Client: What is the target?

Consultant: A bacterial S24 family peptidase, possibly just one domain of the protein.

Client: I have a 63-residue minibinder to start from. Where does it sit?

Target sequence: MLKVVSIKAQAGLVGFESPAKEYTELGLDLDALLIDKPSATFIALAQGHSMVRDGIFDGDLLIISRAEPITDMCICVANLNGVFICKRVDKRNRCLVAGSDDIAPYFLKEGDDFQIEGVVIRSIRLHKPLAHLVC

Starting binder: DGSFDEDVTIPMSNLIQFFFYRYGKKDEEIEKEAKELLKKNSGKSFKEIYKIMRKFFKEKFGV

Predicted starting complex, target first:
Amino acid sequence: MLKVVSIKAQAGLVGFESPAKEYTELGLDLDALLIDKPSATFIALAQGHSMVRDGIFDGDLLIISRAEPITDMCICVANLNGVFICKRVDKRNRCLVAGSDDIAPYFLKEGDDFQIEGVVIRSIRLHKPLAHLVC
Amino acid sequence: DGSFDEDVTIPMSNLIQFFFYRYGKKDEEIEKEAKELLKKNSGKSFKEIYKIMRKFFKEKFGV
Repeated sequence: MLKVVSIKAQAGLVGFESPAKEYTELGLDLDALLIDKPSATFIALAQGHSMVRDGIFDGDLLIISRAEPITDMCICVANLNGVFICKRVDKRNRCLVAGSDDIAPYFLKEGDDFQIEGVVIRSIRLHKPLAHLVC
Repeated sequence: DGSFDEDVTIPMSNLIQFFFYRYGKKDEEIEKEAKELLKKNSGKSFKEIYKIMRKFFKEKFGV
């Protein structure tokens, strides 16, 4: 837990000598800061380059919520025909949109086995690797 | 074309819990068996391990 000390200085022509000191204890719990509903949240590792224009790069840590509503153009992790993908969901056009100029929208077909696993709520760039993600 | 490369993987430390959440039933014996299955298949690709684990969990939960 990190502690933050706030000290206010006092200055004036008539000499206010004792600044008001306000000690603020700020606890930093990254799980609580980053995850609203842990029981509905899972973690994935991004790979490839299909979402770079959306700020998701190879090796990024993704936080995915199953409790977050699926809104138009939100970024989702889904399983499509056995493959885990990360795409925007274009609800208006019923297609999956990559964050890359090289990948055309994919229009869902009758017979597709498609399951949205959750909404990407956060991405974290890992400038140094994490040794094995521990539960 | 109509195929996608995999955009994400689920870390092995979280994969068992991912399947329990999907089926909604945490079970200590199934968890123990799943951990042994992961250990037995270490070194395989994520795609291979996901298929193995999905089959295991579907059989255990009767899906």

Consultant: Its short strand pairs with the target backbone at L45, Q47 and F84, while its helices cover target F42 and F84 and reach R66 and E117. Every structure and binding effect here is computed, and none is measured. Each mutant is built on the baseline, the best design so far, and only an improvement takes its place.

Client: Is D7E with T9S and M12R an upgrade over the starting design?

Consultant: Yes, it's a predicted upgrade, and all three enter the baseline. On the binder's strand, E7 keeps aspartate's hydrogen bond to target S50 and salt bridge with K87, while S9 stays paired with target L45 and adds contact with C135. In the first helix, M12 has no steady partner, but R12 lies against the target's terminal V134 and C135 and hydrogen-bonds to their backbone. That anchorage may help, though no replacement is isolated.

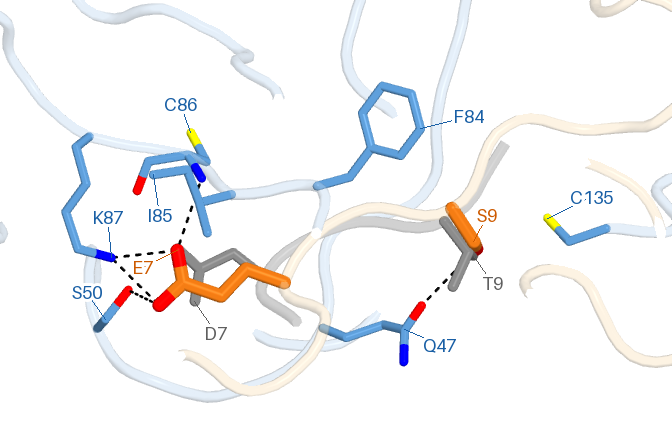
D7E and T9S near target Q47, S50, K87 and C135, with old side chains gray, new ones orange and target residues blue. The close-ups each come from a single predicted structure, whose polar contacts are dashed; the text goes by what most predictions agree on, which may be fewer bonds.

Client: Would the R12I, Q17V mutant outcompete the baseline?

Consultant: No, it is predicted to lose, and its placement is uncertain. Both replacements put branched, nonpolar side chains in the first helix. They cannot supply side-chain hydrogen bonds like those from R12 to target C135, or from Q17 to the backbone of target P38, S39 and T41.

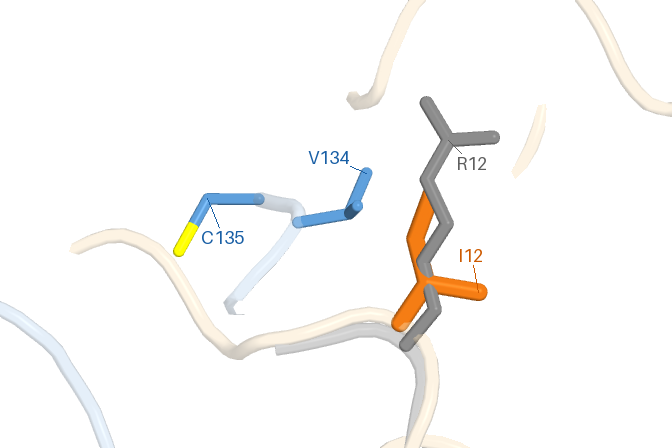
R12I beside target V134 and C135.

Client: Up, down or flat: binding after E7G, F18I and R22Q?

Consultant: Far down in the prediction, with no reliable bound structure. Glycine gives up the salt bridge to target K87, and glutamine the one to target E117. Isoleucine removes the F18 ring that rests against target F42, R66, F84 and E117. Any of these losses could matter.

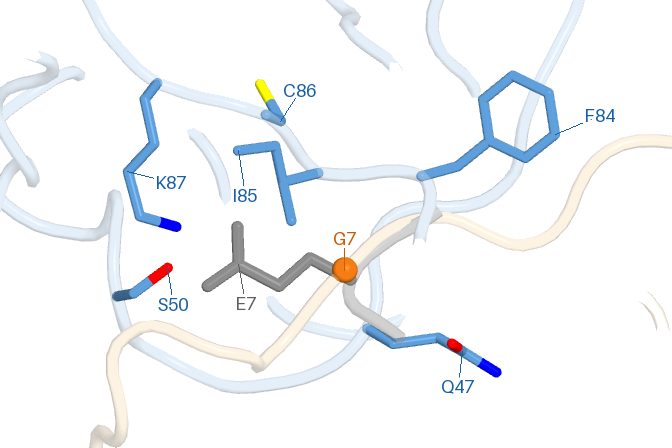
E7G near target Q47, S50 and K87.

Client: Is E7W with P11L and F18E an upgrade?

Consultant: No, it's a large predicted downgrade, and the docking is unresolved. Tryptophan puts bulk where E7 makes polar contacts, and glutamate brings charge to F18's largely hydrophobic site. The effect of replacing P11, in the loop beside target I43 and L133, cannot be separated from theirs.

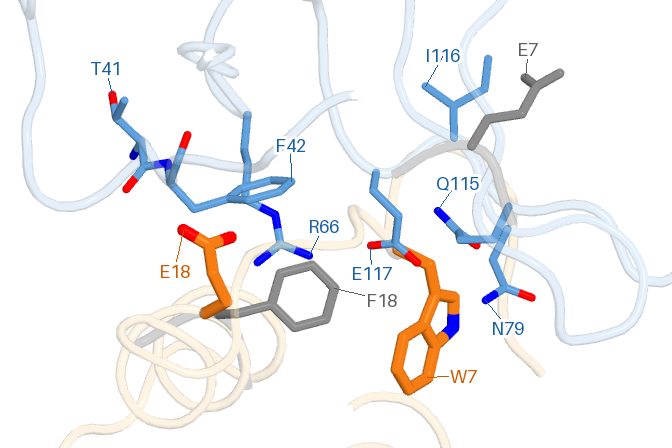
E7W and F18E laid onto the earlier pose, with target F42, R66 and E117.

Client: Would D5A with Q17R outcompete the baseline?

Consultant: No, the prediction has it losing, without a trustworthy pose. Binder D5, in the opening loop, only grazes target V83, F84 and I85, and arginine can donate hydrogen bonds as Q17 does. The contacts don't explain this loss.

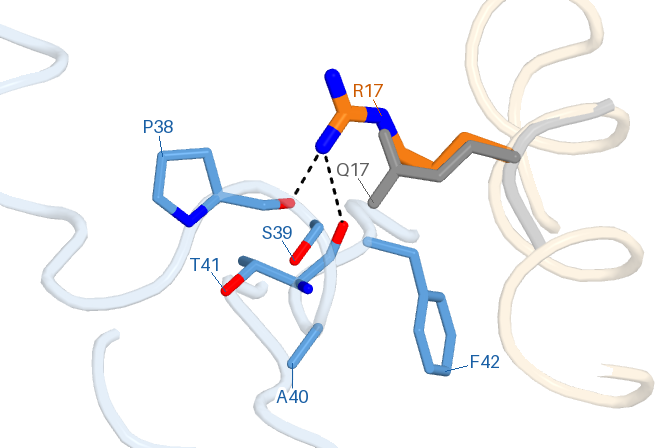
Q17R near target P38, S39 and T41.

Client: Up, down or flat after E7K and F18E?

Consultant: Sharply down, as modelled, and no convincing complex forms. Lysine reverses the charge facing target K87, probably turning attraction into repulsion. Glutamate again removes the ring covering target F42 and F84.

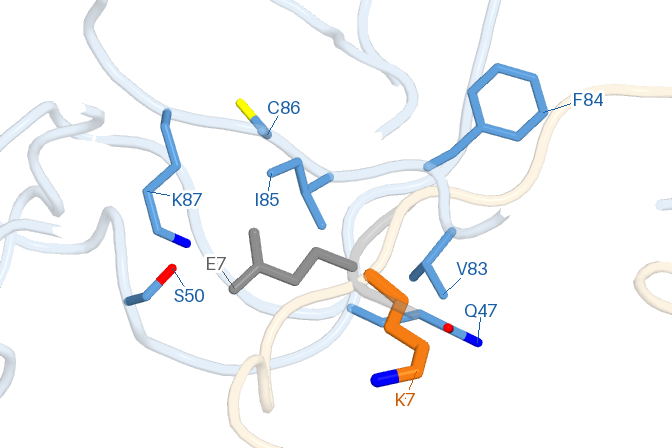
E7K near target S50 and K87.

Client: Is D5S with E6N and E7A an upgrade?

Consultant: No, it's a steep computed downgrade, with the binder's position in doubt. This strips the acidic run leading into the strand. E6 touches target V83 and hydrogen-bonds to the F84 backbone, which shorter asparagine may not reach. Alanine cannot reproduce E7's side-chain bonds to target S50 and K87.

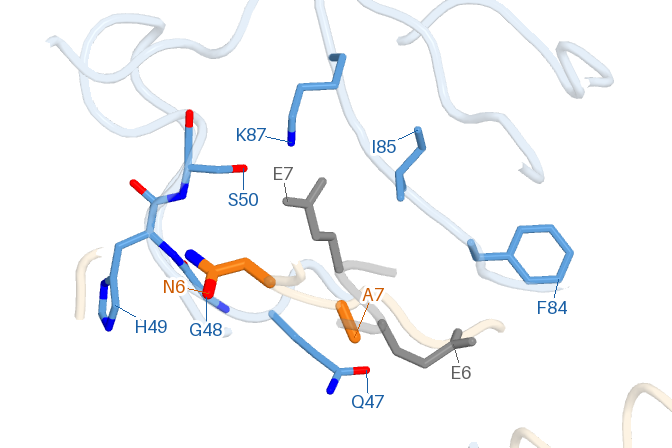
E6N and E7A laid onto the earlier pose, near target Q47, S50 and K87.

Client: Would the D5E, F18A, F46R mutant outcompete the baseline?

Consultant: No, it is expected to lose, and its pose is unreliable. D5E is conservative, but F18 and third-helix F46 both lean on target F84. Shrinking one and charging the other plausibly spoils that hydrophobic cluster.

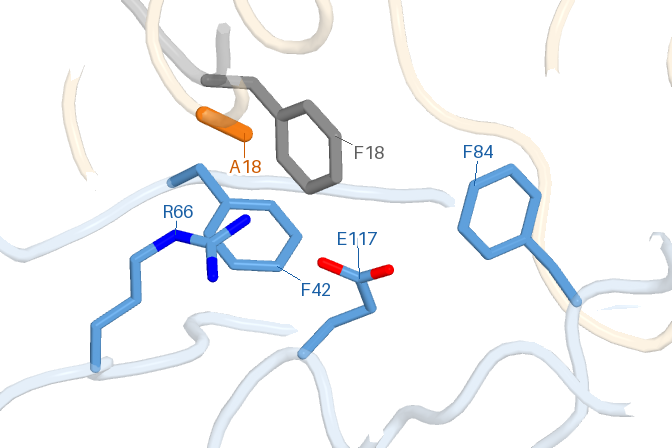
F18A near target F42, R66, F84 and E117.

Client: Up, down or flat after G2S, S9L and F18Q?

Consultant: Down, by prediction. Binder position 2 stays peripheral, and L9 keeps the strand pairing while adding contact with target Q47. Of F18's partners, however, Q18 retains only target F42. Nearby, binder Q17 loses its bond to target T41 and Y21 leaves target A40, suggesting that the ring helps seat the helix.

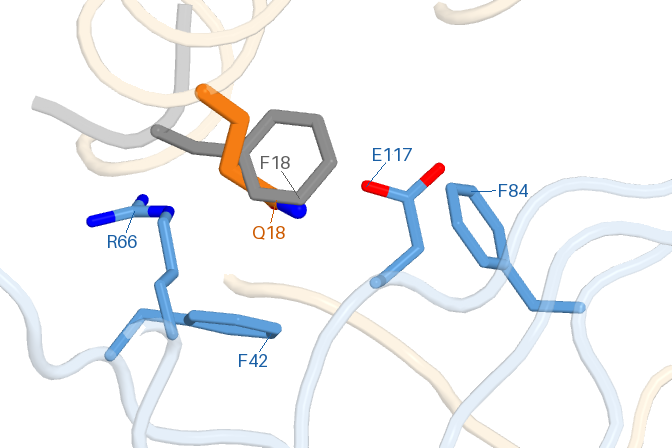
F18Q near target F42, R66, F84 and E117.

Client: Is R12H with Q17R an upgrade?

Consultant: No, it's a predicted sideways move, so the baseline stays. H12 keeps the backbone bond to target V134 but drops the bond to C135, and binder F46 also leaves that cysteine. R17 still bonds to the backbone of target P38 and T41, though not S39. Together, these polar replacements seem tolerated.

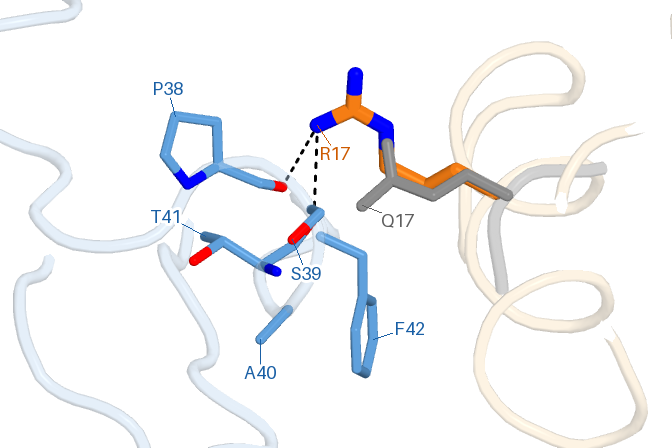
Q17R beside target P38, S39 and T41.

Client: Would E6M with P11L outcompete the baseline?

Consultant: Yes, by a wide predicted margin, and both are carried forward. Where E6 lies against target V83, M6 settles among target A46, G48, H49, M51, I56 and C86, pairing with the C86 backbone. A flexible, nonpolar side chain suits that mostly hydrophobic pocket. L11 has the backbone NH that proline lacks, and it bonds with target I43 while its side chain touches I43, A44 and L133.

The neighbors rearrange too: binder D5 reaches target H49 and S50, while E7 leaves target S50, F84 and I85 for V83. Pocket filling and longer strand pairing could both contribute.

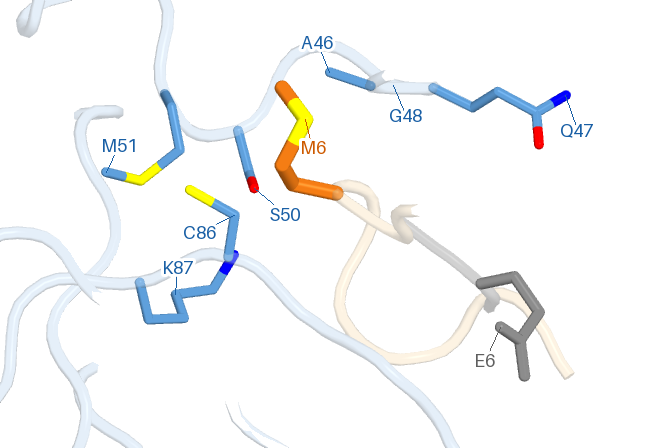
E6M near target A46, M51 and C86, with the old binder laid onto the new pose.

Client: Up, down or flat after Y21F and F46Y?

Consultant: Far down, as computed, although only hydroxyl groups change. F21 still touches target R66 but loses tyrosine's hydrogen bond to its backbone and the contact with A40. Y46 keeps target C135 but leaves F84. A hydroxyl may be useful at the polar edge and awkward in the hydrophobic cluster, but the effects aren't separated.

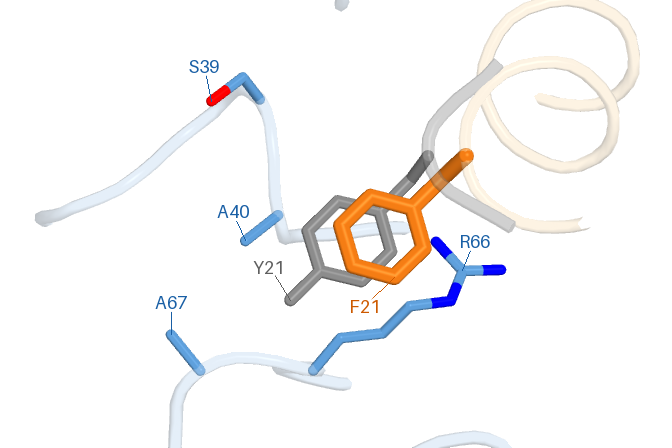
Y21F near target S39, A40 and R66.

Client: Is V8A with Y21R an upgrade?

Consultant: No, it's a major predicted downgrade. In mid-strand, V8 nestles against target A44, V77 and F84, whereas A8 holds no steady contact. R21 abandons target A40 and R66 for salt bridges with D72 and D90, close to the like-charged R92. That different patch suggests a displaced binder, which new salt bridges don't rescue.

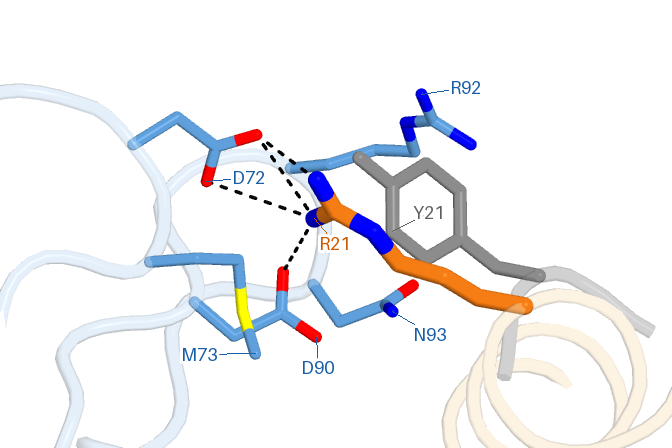
Y21R near target D72, D90 and R92, with the old binder laid onto the new pose.

Client: Would I10Y with R12K outcompete the baseline?

Consultant: No, it is predicted to lose heavily, with no dependable placement. Strand residue I10 fits against target F42 and F84, where tyrosine may be too large. Lysine keeps R12's charge but may not reproduce its hold on target V134 and C135.

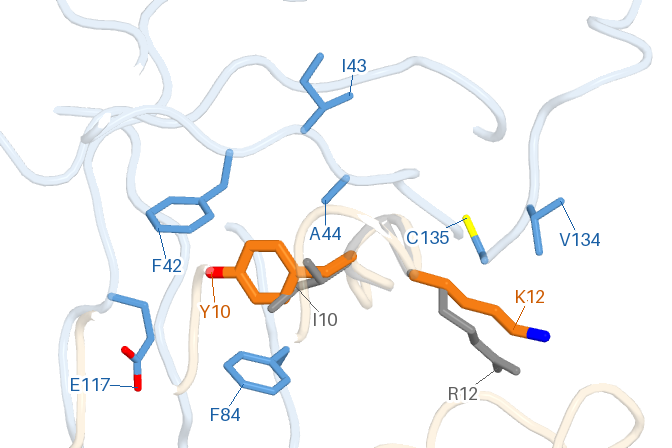
I10Y and R12K with target F42, F84, V134 and C135.

Client: Up, down or flat after F4L, F18Q and I49G?

Consultant: Far down in the model, which cannot place the binder confidently. F4L shrinks a loop side chain touching target L80, I85 and Y106, and F18Q again removes the central ring. I49 has no steady target partner, but glycine could destabilize the binder's third helix.

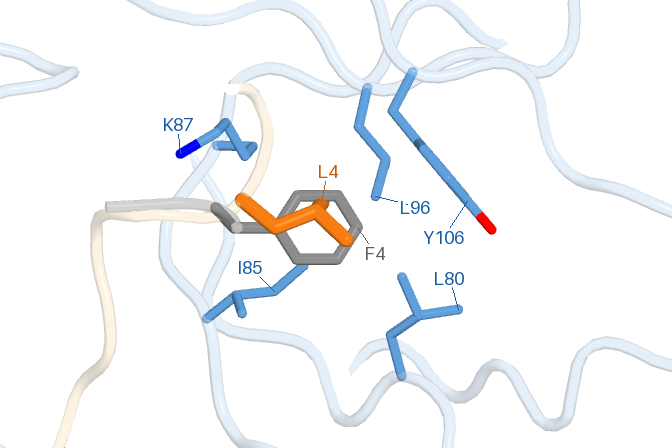
F4L near target L80, I85 and Y106.

Client: Is V8S with R12Q and I49V an upgrade?

Consultant: No, it's a large expected downgrade, and the bound arrangement is unclear. Serine is small and polar for V8's hydrophobic site, and glutamine shortens the side chain reaching target C135. I49V lies off the interface. Alongside V8A, this hints that position 8 needs nonpolar bulk.

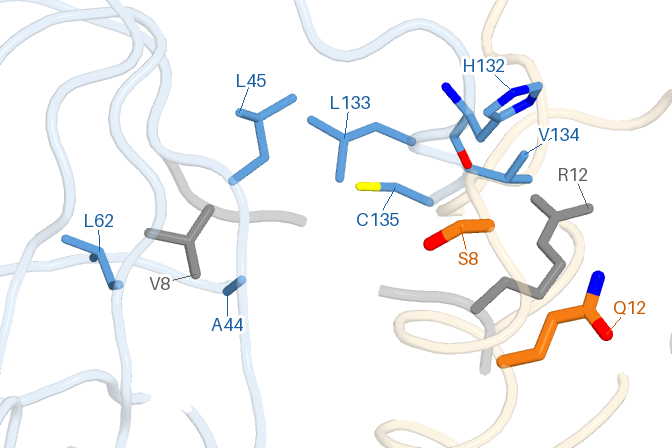
V8S and R12Q laid onto the earlier pose, near target A44, L45, V134 and C135.

Client: Would the F4Q, Q17R, K47R mutant outcompete the baseline?

Consultant: Yes, it is predicted to win, and all three join the baseline. Q4 gives up phenylalanine's hydrophobic contacts and only brushes target S50 and I103. Binder D5 trades target H49 and S50 for a salt bridge with K87, and M6 gains target F57 while losing G48. R17 keeps the bonds to target P38 and T41 and adds contact with S39. Binder R47, in the third helix, skims target V83, where lysine has no steady partner.

The loop's rearrangement may be what helps. Q17R also appears in losing and level mutants, so it can't take the credit alone.

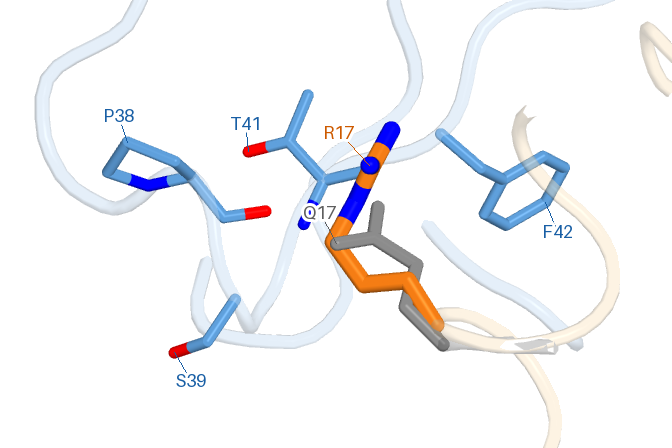
Q17R with target P38, S39, T41 and F42.

Client: Up, down or flat after L11I, F18E and R22S?

Consultant: Down, the prediction says. I11 keeps its backbone bond to target I43 but swaps A44 and L133 for C135. E18 gains a salt bridge with target R66 while losing F42 and F84, and S22 gives up the bridge to target E117. Binder R17 and Y21 also shed contacts. The new charge pair apparently cannot repay these losses.

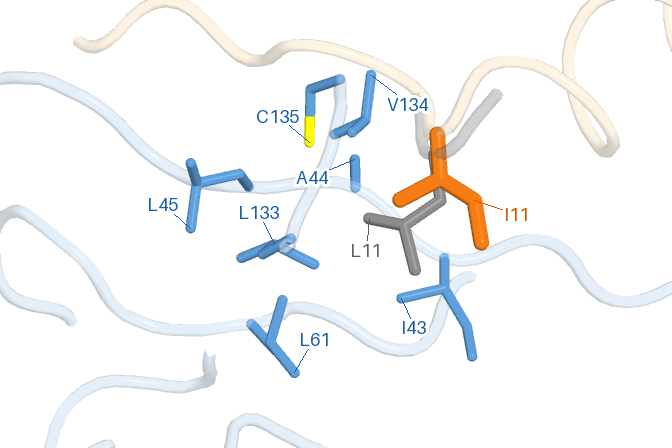
L11I near target I43, A44, L133 and C135.

Client: Is E7D with R12Y and F46W an upgrade?

Consultant: No, it's a large predicted downgrade. D7 stays paired with target Q47 but no longer reaches V83. Y12 keeps the backbone bond to target V134 and loses the bond to C135, while W46 retains phenylalanine's partners. Binder R17 and Y21 lose bonds to target P38 and R66, perhaps because the larger rings shift the helices. The contacts only partly explain so large a drop.

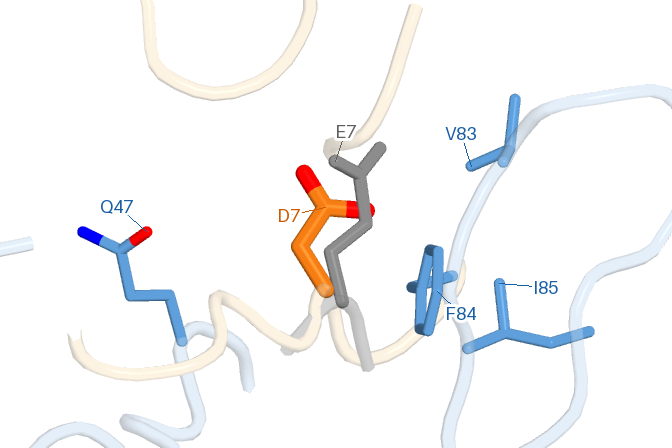
E7D near target Q47, V83 and F84.

Client: Which design is best overall?

Consultant: The one carrying F4Q, E6M, D7E, T9S, P11L, M12R, Q17R and K47R. It is predicted to bind far better than the start, with a confidently modelled interface.

Final binder: DGSQDMEVSILRSNLIRFFFYRYGKKDEEIEKEAKELLKKNSGKSFREIYKIMRKFFKEKFGV

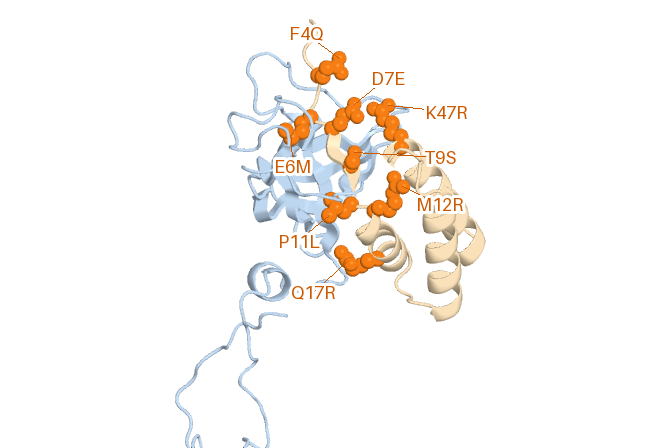
The final complex, with the target pale blue, the binder pale orange and side chains that differ from the start as orange spheres.

Client: What does this target want from a binder?

Consultant: The predictions favor continuous backbone pairing from binder positions 6 to 11, with nonpolar side chains along it. That means methionine at 6 in the pocket by target M51 and I56, valine at 8 and isoleucine at 10 against target F84, and leucine at 11 pairing with target I43. Phenylalanines at binder 18 and 46 complete the cover over target F84.

Around that core, they favor polar anchors: binder D5 for target K87, R12 for the terminal backbone, arginine or glutamine at 17 for target P38 and T41, Y21 for the R66 backbone, and R22 for E117. Glutamate is the favored choice at binder 7.

They disfavor shrinking V8, enlarging I10 or F46, removing Y21's hydroxyl and, most consistently, replacing F18. Because the replacements all come in groups, these preferences remain inferences.